# Antibody variants against a rhodanese domain

The target is a rhodanese domain-containing protein from Planctomycetota.

Target sequence: MESNVPMVLLDARSGEWDDKSRIPGARSLNDKSTRDEVNKIIETKDTLVVTYCSNLKCGASNKLYIHLKKLGYKNVLEYPFGIQGWLEAGNDIEKEE

Starting antibody Fv: VH: EVQLVESGGGLVQPGGSLRLSCAASGFTVSYSIMSWVRQAPGKGLEWVSVILLGGSTHYADSVKGRFTISRHNSKNTLYLQMNSLRAEDTAVYYCARDHKNFDVWGQGTTVTVSS VL: DIVMTQSPSFLSASVGDRVTITCRASQGIDDDLAWYQQKPGKAPKLLIYAASNLESGVPSRFSGSGSGTEFTLTISSLQPEDFATYYCQQLHDTFPATFGQGTKLEIK

Computed backbone of the complex, before any changes:
């Protein structure tokens, strides 16, 4: 983490596309997640949130971004290159248990 | 610049085995979701198998238990091991890069299963 | 498995015509639909992804629309090079990916 600002990294992949491989520190949420499910993961409406999915052509990250904005979360960004772009940049991933 | 090239197709008897190869250039196979798709003569497209980033695999019911998808990272190559081949497996086999859609395809390699 | 039904199966049209091909999914797939063009002896080519996004290098006369279960591919002014077979394909939350039966587009 290059920043001292607390942030929440969200993997928006769903169904069988979610193979539990993660950008380090990421949690799983998607655009079908309820307000209660979101509230358990994102502490405040001002929390920095970054969404991602597989790659540039994956729409799940943007759908989650829009969903969070509609729920009133103010500080949401997308990582559009996704976990594929993360790997292509030479970074490691982790497996969720 | 991104390219996929299949090889290893041929004529094989029912019950036989064949391994298809798919060499990739311009991108890294192990950082991509990769699939096999086939097309029987004069017929439509049928998805066969996928390998996900974490190594999980999925198969069409028609090939489950007979076919195995795999990759070799240092060779940048995707494989399809086909065992217990049947006449209905006769098709052109394509490898494809998978992003919920197939944006890069190889030229295909032909498998013919015939007595 | 999600069944994809294309219509029509066969279409004859003239250069300059507006052509519409439809695709129906047996259950909701949001916008997880792609369109492909395939010419004889060639691999399929991606035209449209996520129902309406034009793939890079695809002419702007191609467009896609729809969501849920009903989808449309439109060619606004048919060109000689557009004679091909067109396939829709879903890949939603679960495998397998499935394709429509195809629409063969021929010149009149």
């Amino acid at each position: 983490m290059e920043s001292n600002v607390p942030m929440v990294l969200l993997d928006a992949r769903s169904g069988e596309w979610d193979d539990k491989s993660r950008i380090p520190g990421a949690r799983s949420l998607n655009d079908k997640s309820t307000r209660d499910e979101v509230n358990k993961i994102i502490e405040t409406k001002d929390t920095l949130v970054v969404t991602y999915c597989s790659n540039l052509k994956c729409g799940a990250s943007n759908k989650l971004y829009i969903h969070l904005k509609k729920l009133g979360y103010k500080n949401v960004l997308e990582y559009p290159f996704g976990i594929q772009g993360w790997l292509e940049a030479g970074n490691d991933i982790e497996k969720e248990e | 610049e991104v390219q996929l090239v299949e090889s290893g197709g041929g004529l094989v008897q029912p019950g036989g085995s064949l391994r298809l190869s798919c060499a990739a250039s311009g991108f890294t196979v192990s950082y991509s979701i990769m699939s096999w798709v086939r097309q029987a003569p004069g017929k439509g497209l049928e998805w066969v198998s996928v390998i996900l980033l974490g190594g999980s695999t999925h198969y069409a019911d028609s090939v489950k238990g007979r076919f195995t998808i795999s990759r070799h990272n240092s060779k940048n190559t995707l494989y399809l091991q086909m065992n217990s081949l049947r006449a209905e497996d006769t098709a052109v086999y394509y490898c494809a890069r998978d992003h919920k859609n197939f944006d890069v395809w190889g030229q295909g390699t032909t498998v013919t299963v015939s007595s | 498995d999600i069944v994809m039904t294309q219509s029509p199966s066969f279409l004859s049209a003239s250069v300059g015509d507006r052509v519409t091909i439809t695709c129906r999914a047996s259950q909701g797939i949001d916008d997880d639909l792609a369109w492909y063009q395939q010419k004889p002896g060639k691999a399929p080519k991606l035209l449209i992804y996520a129902a309406s996004n034009l793939e890079s290098g695809v002419p702007s006369r191609f467009s896609g629309s729809g969501s849920g279960t009903e989808f449309t591919l439109t060619i606004s002014s048919l060109q000689p090079e557009d004679f091909a077979t067109y396939y829709c394909q879903q890949l939603h939350d679960t495998f397998p990916a499935t394709f429509g039966q195809g629409t063969k587009l021929e010149i009149k």

All structures and binding effects here are predicted by computation; none is measured.

## CDR-L3 and the loop around W17

The first variant is L:Y49N + L:D93S + L:F95K (H: and L: mark the sequentially numbered heavy and light chains; target residues have no prefix). Framework L:Y49 rests against K57, L:D93 hydrogen-bonds to S14 and E16, and L:F95 lies against E16 and W17. The variant is dropped, with much weaker predicted binding. No reliable complex emerges, so contacts cannot explain why.

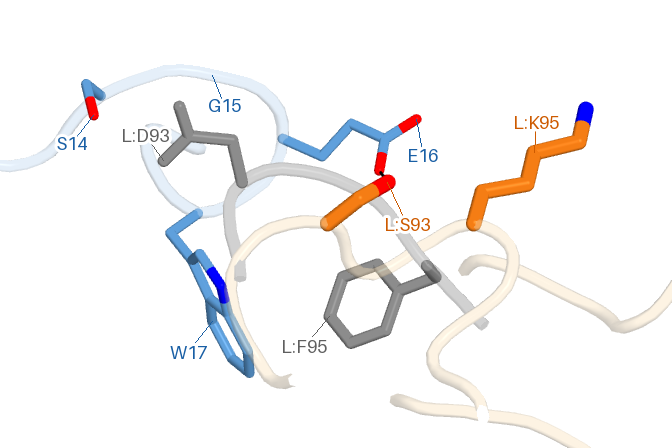
L:D93S and L:F95K beside S14, G15, E16 and W17, with old side chains gray, new ones orange and target residues blue. These views use one predicted model apiece and draw its polar contacts as dashes; the text follows the consensus of the predictions, so the two can differ.

In H:Y31S + H:D98Q + L:L91R, the original tyrosine covers L87 and E88, the aspartate grazes W17, and the leucine presses against it. Judged against the working design, predicted binding is about the same, and the changes are left behind. Serine scarcely reaches the target, while glutamine and arginine both meet W17. Other contacts shift around that tryptophan, perhaps offsetting the losses.

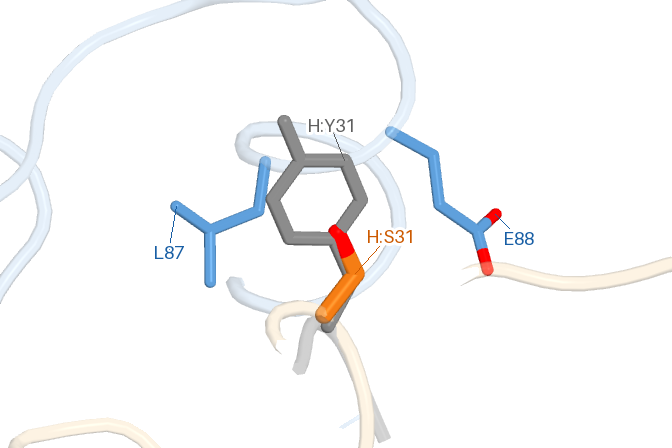
H:Y31S beside L87 and E88.

H:H58N + H:D98F + L:H92M alters a histidine touching E16, the aspartate near W17, and a histidine with a backbone hydrogen bond to W17. Once these are in the sequence, predicted affinity is far lower. The complex is too uncertain to reveal a cause.

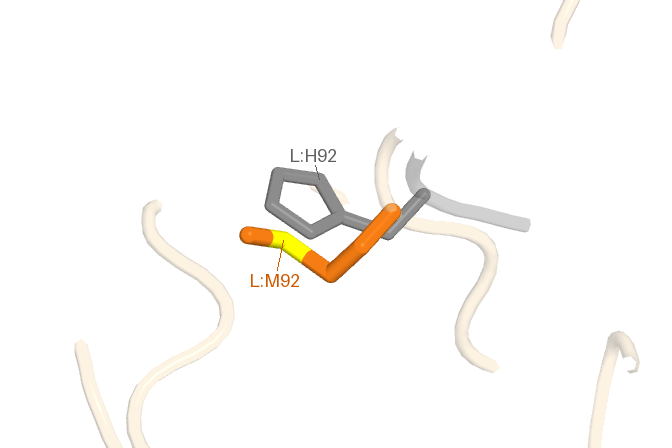
L:H92M, with no target residue near enough to draw.

## CDR-H2 and CDR-L1

Next comes H:G54V + L:D30R. The glycine backbone hydrogen-bonds to D19 and K95, and the aspartate forms a salt bridge with K32. On this prediction, the pair would make binding much stronger, and it becomes the working design.

Valine keeps the D19 bond and trades the K95 bond for side-chain contact with D19, S21 and K95. Arginine pairs with target D31, despite the like charges of nearby K32 and K63, and L:D93 takes over the K32 bridge. Fuller packing and rearranged charge pairs could both contribute.

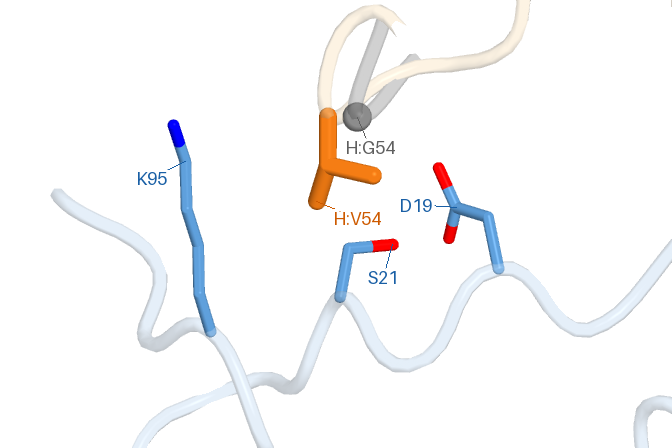
H:G54V beside D19, S21 and K95.

## K57 and the light chain

L:E55Q + L:D93N neutralizes the acids paired with K57 and K32, respectively. Set against the working design, this is a weaker predicted binder. Asparagine preserves the S14 and E16 hydrogen bonds, but both salt bridges disappear. An amide can hydrogen-bond like an acid without balancing a lysine's charge, which may explain the cost.

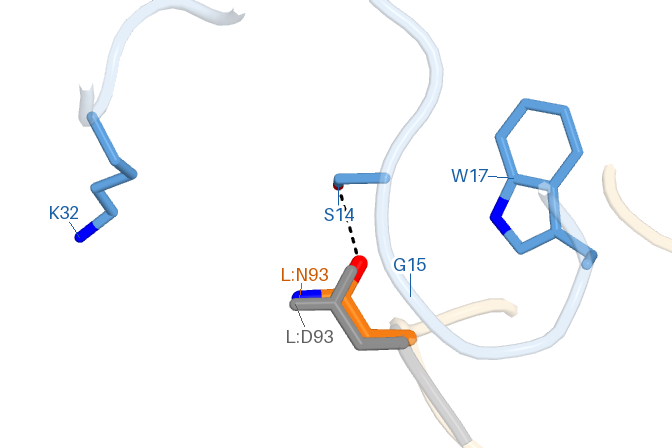
L:D93N beside S14, G15, W17 and K32.

H:S32G + L:E55Q + L:T94S changes a serine hydrogen-bonded to Q84, the glutamate paired with K57, and a threonine against E16. It is another drop, predicted to bind worse. All three contacts fade and H:L53 leaves L87, so the cost may be shared.

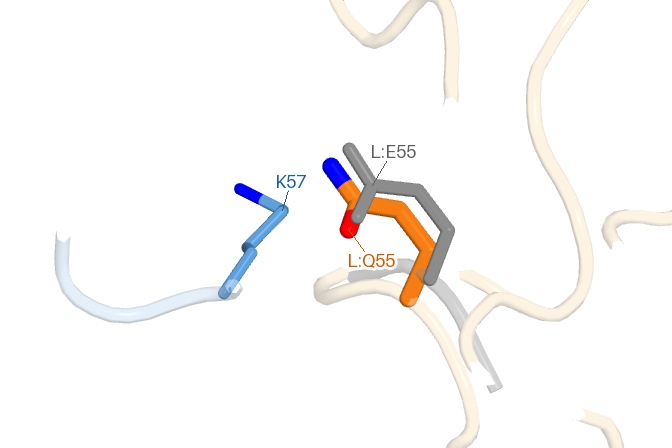
L:E55Q beside K57.

L:E55Q + L:D93N + L:T94S combines changes at the partners of K57, K32 and E16. Relative to the working design, it confers diminished predicted binding. Both bridges go, as does close contact with G15, and serine only brushes E16. The weaker variants carrying L:E55Q make the lost K57 bridge a suspect, though it is never tested alone.

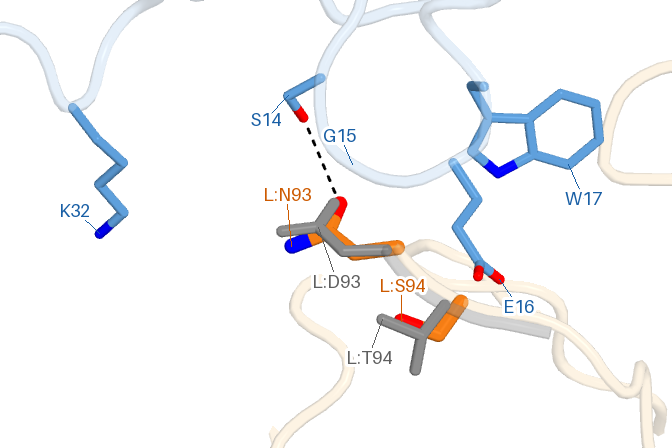
L:D93N and L:T94S beside S14, G15, E16, W17 and K32.

## Aromatic contacts and their neighbors

H:Y31N + H:N101L + L:F95Y replaces the ring against L87 and E88, an asparagine skimming K57, and the ring against E16 and W17. With these in place, expected affinity is far lower. No dependable binding geometry is found, so even the added hydroxyl of L:F95Y cannot be judged separately.

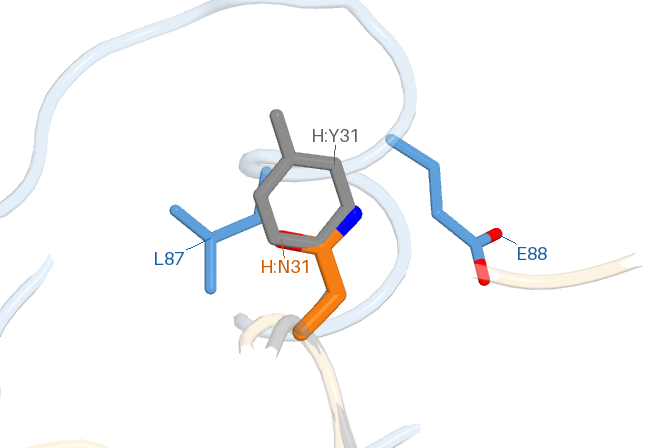
H:Y31N beside L87 and E88.

L:R30K + L:Y49G + L:D93G alters the partners of target D31, K57, and S14 and K32, respectively. On this prediction, binding would be much weaker. The antibody's placement is unresolved, although losing two contacting side chains to glycine is a plausible cause.

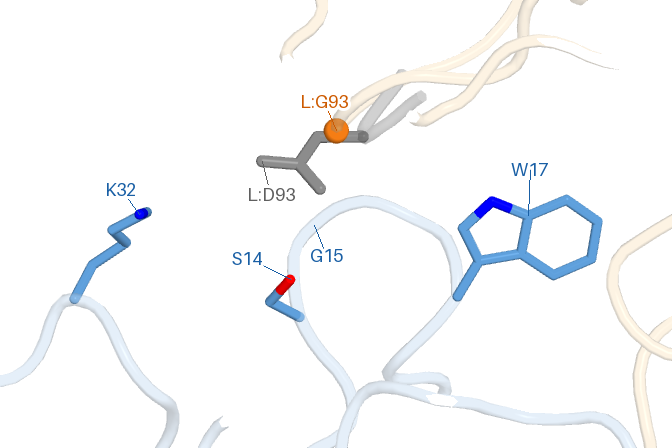
L:D93G beside S14, G15, W17 and K32.

H:D103E + L:T94Y + L:F95S changes a second acid paired with K57 and two residues lying against E16, with L:F95 also meeting W17. This is a far weaker predicted binder than the working design. Again no trustworthy complex forms, leaving the reason open.

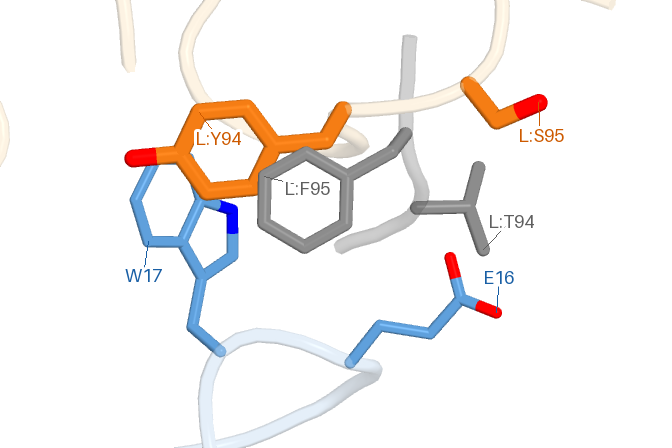
L:T94Y and L:F95S beside E16 and W17, with the variant superposed on the earlier design's pose.

In H:L52T + L:Y49D + L:H92Y, the old residues touch D19, K57 and W17, respectively. The variant is dropped for much weaker predicted binding. Threonine gains a hydrogen bond to D19, and the backbone bond to W17 survives. But the new aspartate hardly reaches K57, and H:D103 loses its bridge. The ring of L:Y49 may hold the flexible lysine in position, which a short acid does poorly.

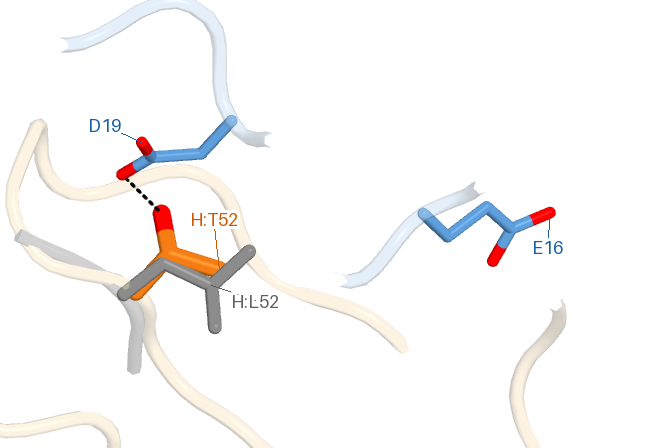
H:L52T beside E16 and D19.

## CDR-L3 along S14 to W17

L:D93S + L:T94F changes adjacent residues that together contact S14, G15, E16 and K32. Judged against the working design, it greatly diminishes predicted binding. Phenylalanine reaches E16 and W17, but serine holds only E16, and both L:H92 and L:F95 lose their W17 contacts. The bulky ring may displace its neighbors.

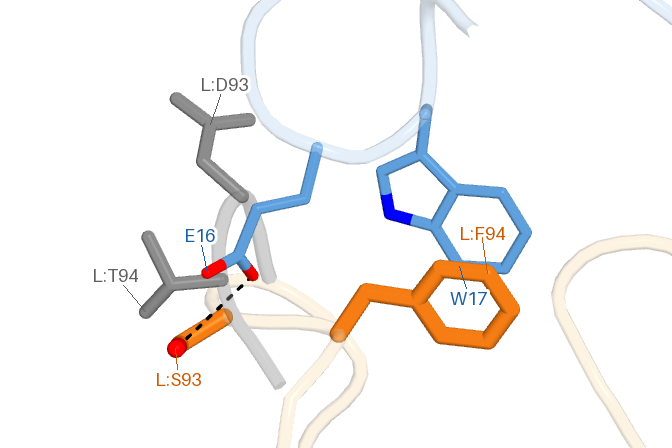
L:D93S and L:T94F beside E16 and W17, with the earlier binder superposed on the new pose.

H:D98P + L:E55P + L:D93E replaces an acid now grazing Q84 and those paired with K57 and K32. Once they are changed, predicted affinity is far lower. Glutamate retains the hydrogen bonds and K32 bridge, but neither proline keeps a steady contact, and L:Y49 loses K57. The weakened hold on K57 and proline's backbone constraints are likely contributors.

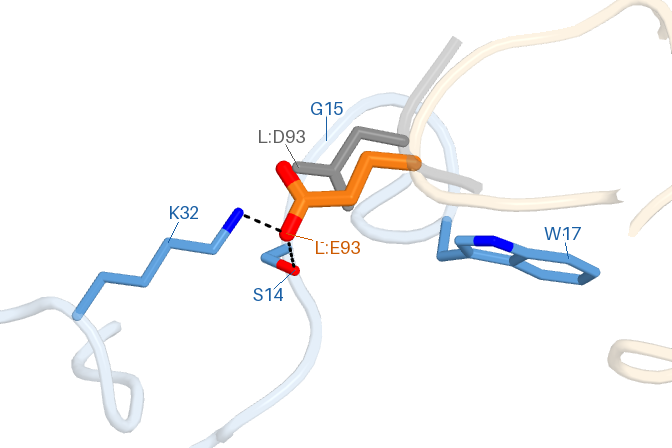
L:D93E beside S14, G15, W17 and K32.

L:Y49D + L:H92W + L:F95L revisits the ring against K57, the histidine bonded to W17, and the ring against E16 and W17. On this prediction, binding would be much weaker. Tryptophan adds contact with K32, and L:D32 pairs with K63. However, aspartate again scarcely meets K57, leucine lacks the backbone bond to E16, and H:I33 leaves W17. These losses apparently outweigh the gains.

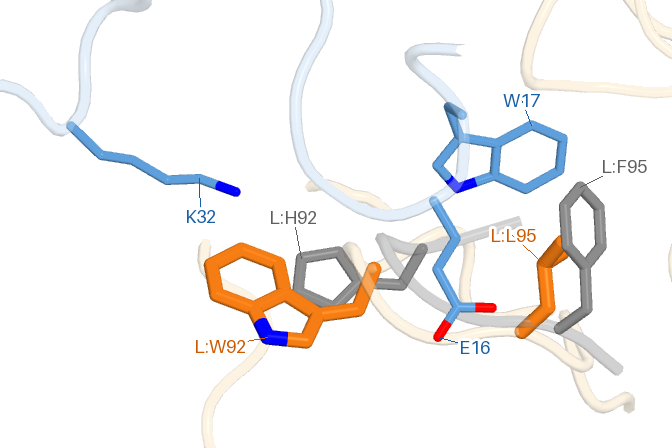
L:F95L and L:H92W beside E16, W17 and K32.

L:D93N + L:T94S + L:A97L changes the aspartate bonded to S14, E16 and K32, the threonine against E16, and an alanine with no stable target contact. Set against the working design, it is a stronger predicted binder and takes its place.

Asparagine keeps the hydrogen bonds without the K32 bridge, serine only brushes E16, and leucine now reaches W17. This variant differs from the weaker L:E55Q + L:D93N + L:T94S only in retaining L:E55 and adding L:A97L. The K57 bridge, extra hydrophobic cover for W17, or both probably account for the difference.

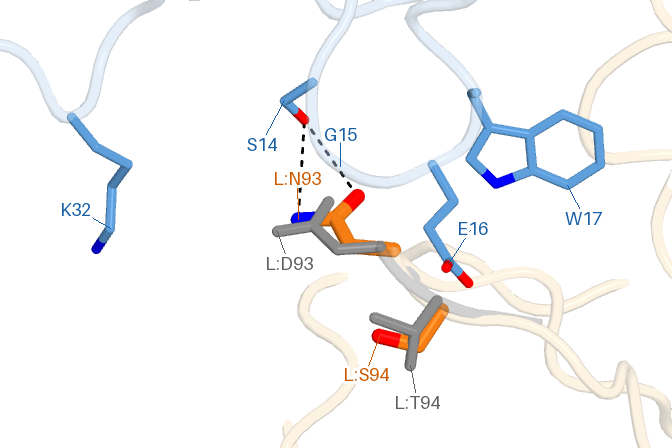
L:D93N and L:T94S beside S14, G15, E16, W17 and K32.

## The heavy chain and the Q84 helix

In H:Y31F + H:D103G + L:F95L, the tyrosine covers L87 and E88 and now has a backbone bond to Q84, the aspartate pairs with K57, and the phenylalanine meets E16 and W17. The variant is dropped, with far weaker predicted binding. The new ring still covers L87 and E88, but the Q84 bond and K57 bridge vanish, and leucine loses W17 and the E16 bond. Any of these could matter.

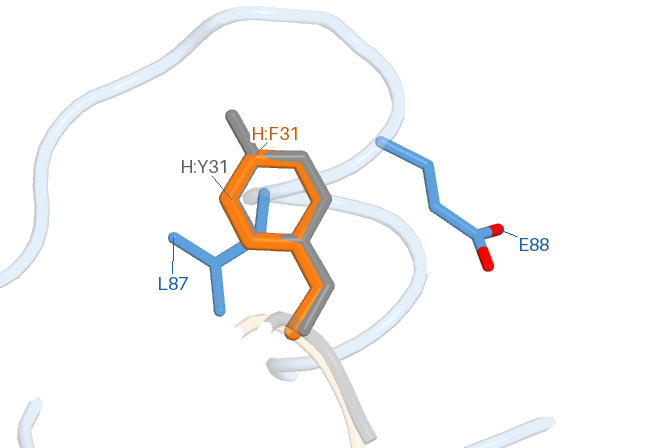
H:Y31F beside L87 and E88.

H:S32N + H:S56H + H:D98Q changes serines lightly touching Q84 and D19, and an aspartate now hydrogen-bonded to Q84. Compared with the working design, it sharply diminishes predicted binding. Asparagine bonds to Q84, histidine skims D19 and K95, and glutamine moves against W17. The contacts do not explain so large a loss, especially as H:D98Q appeared earlier in a neutral variant.

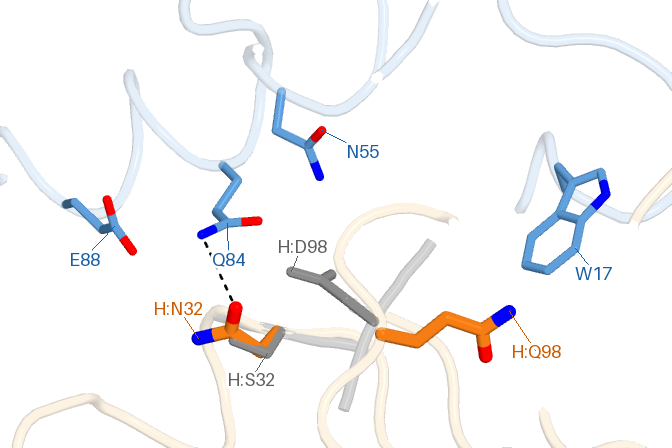
H:D98Q and H:S32N beside W17, N55, Q84 and E88.

H:D98M + L:R30K + L:S94E alters the partners of Q84 and target D31, and the serine near E16. With these changes, expected affinity is far lower. Methionine trades the Q84 bond for W17 contact, lysine keeps the D31 bridge but lies near K32, and glutamate sits against E16. The lost bond and neighboring like charges may each contribute.

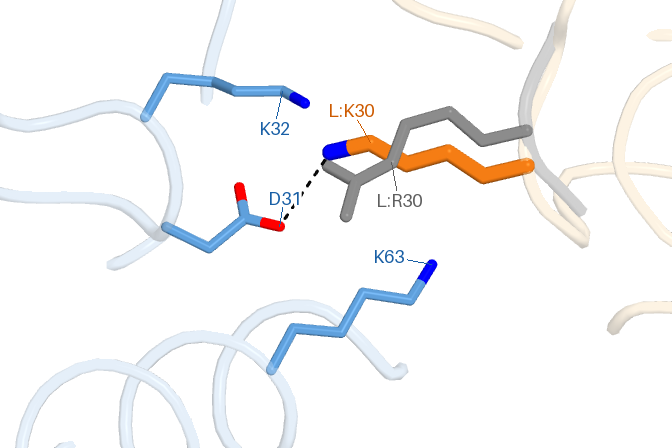
L:R30K beside target D31, K32 and K63.

## What the target wants from a binder

The best design carries H:G54V + L:D30R + L:D93N + L:T94S + L:A97L. It has a confidently modelled interface and is predicted to bind far better than the start.

Final sequence: VH: EVQLVESGGGLVQPGGSLRLSCAASGFTVSYSIMSWVRQAPGKGLEWVSVILLVGSTHYADSVKGRFTISRHNSKNTLYLQMNSLRAEDTAVYYCARDHKNFDVWGQGTTVTVSS VL: DIVMTQSPSFLSASVGDRVTITCRASQGIRDDLAWYQQKPGKAPKLLIYAASNLESGVPSRFSGSGSGTEFTLTISSLQPEDFATYYCQQLHNSFPLTFGQGTKLEIK

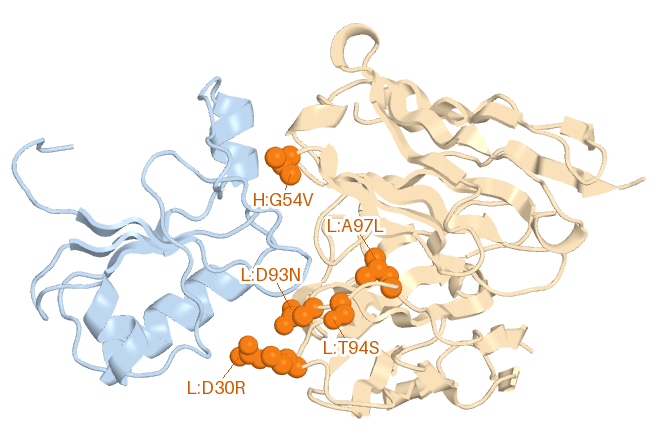
The final complex, with the target pale blue, the binder pale orange and side chains that differ from the start shown as orange spheres.

The predictions favor enclosing W17 with hydrophobic side chains, including H:I33, L:L91, L:F95 and L:L97, while preserving CDR-L3's backbone bonds to E16 and W17. Aspartate or asparagine at L:93 can hydrogen-bond to S14; its bridge to K32 appears dispensable.

They also favor flanking K57 with the ring of L:Y49 and the acids L:E55 and H:D103. Elsewhere, H:L52, H:L53 and H:V54 supply aliphatic cover between D19 and L87, H:Y31 lies along the helix, and H:D98 bonds to Q84. L:R30 and L:D31 offer opposite charges to target D31 and K63.

The predictions argue against stripping K57 of its partners, putting a bulky ring at L:94, or replacing L:F95, since every variant doing so fares worse. Because the changes always come in groups, these preferences remain inferences.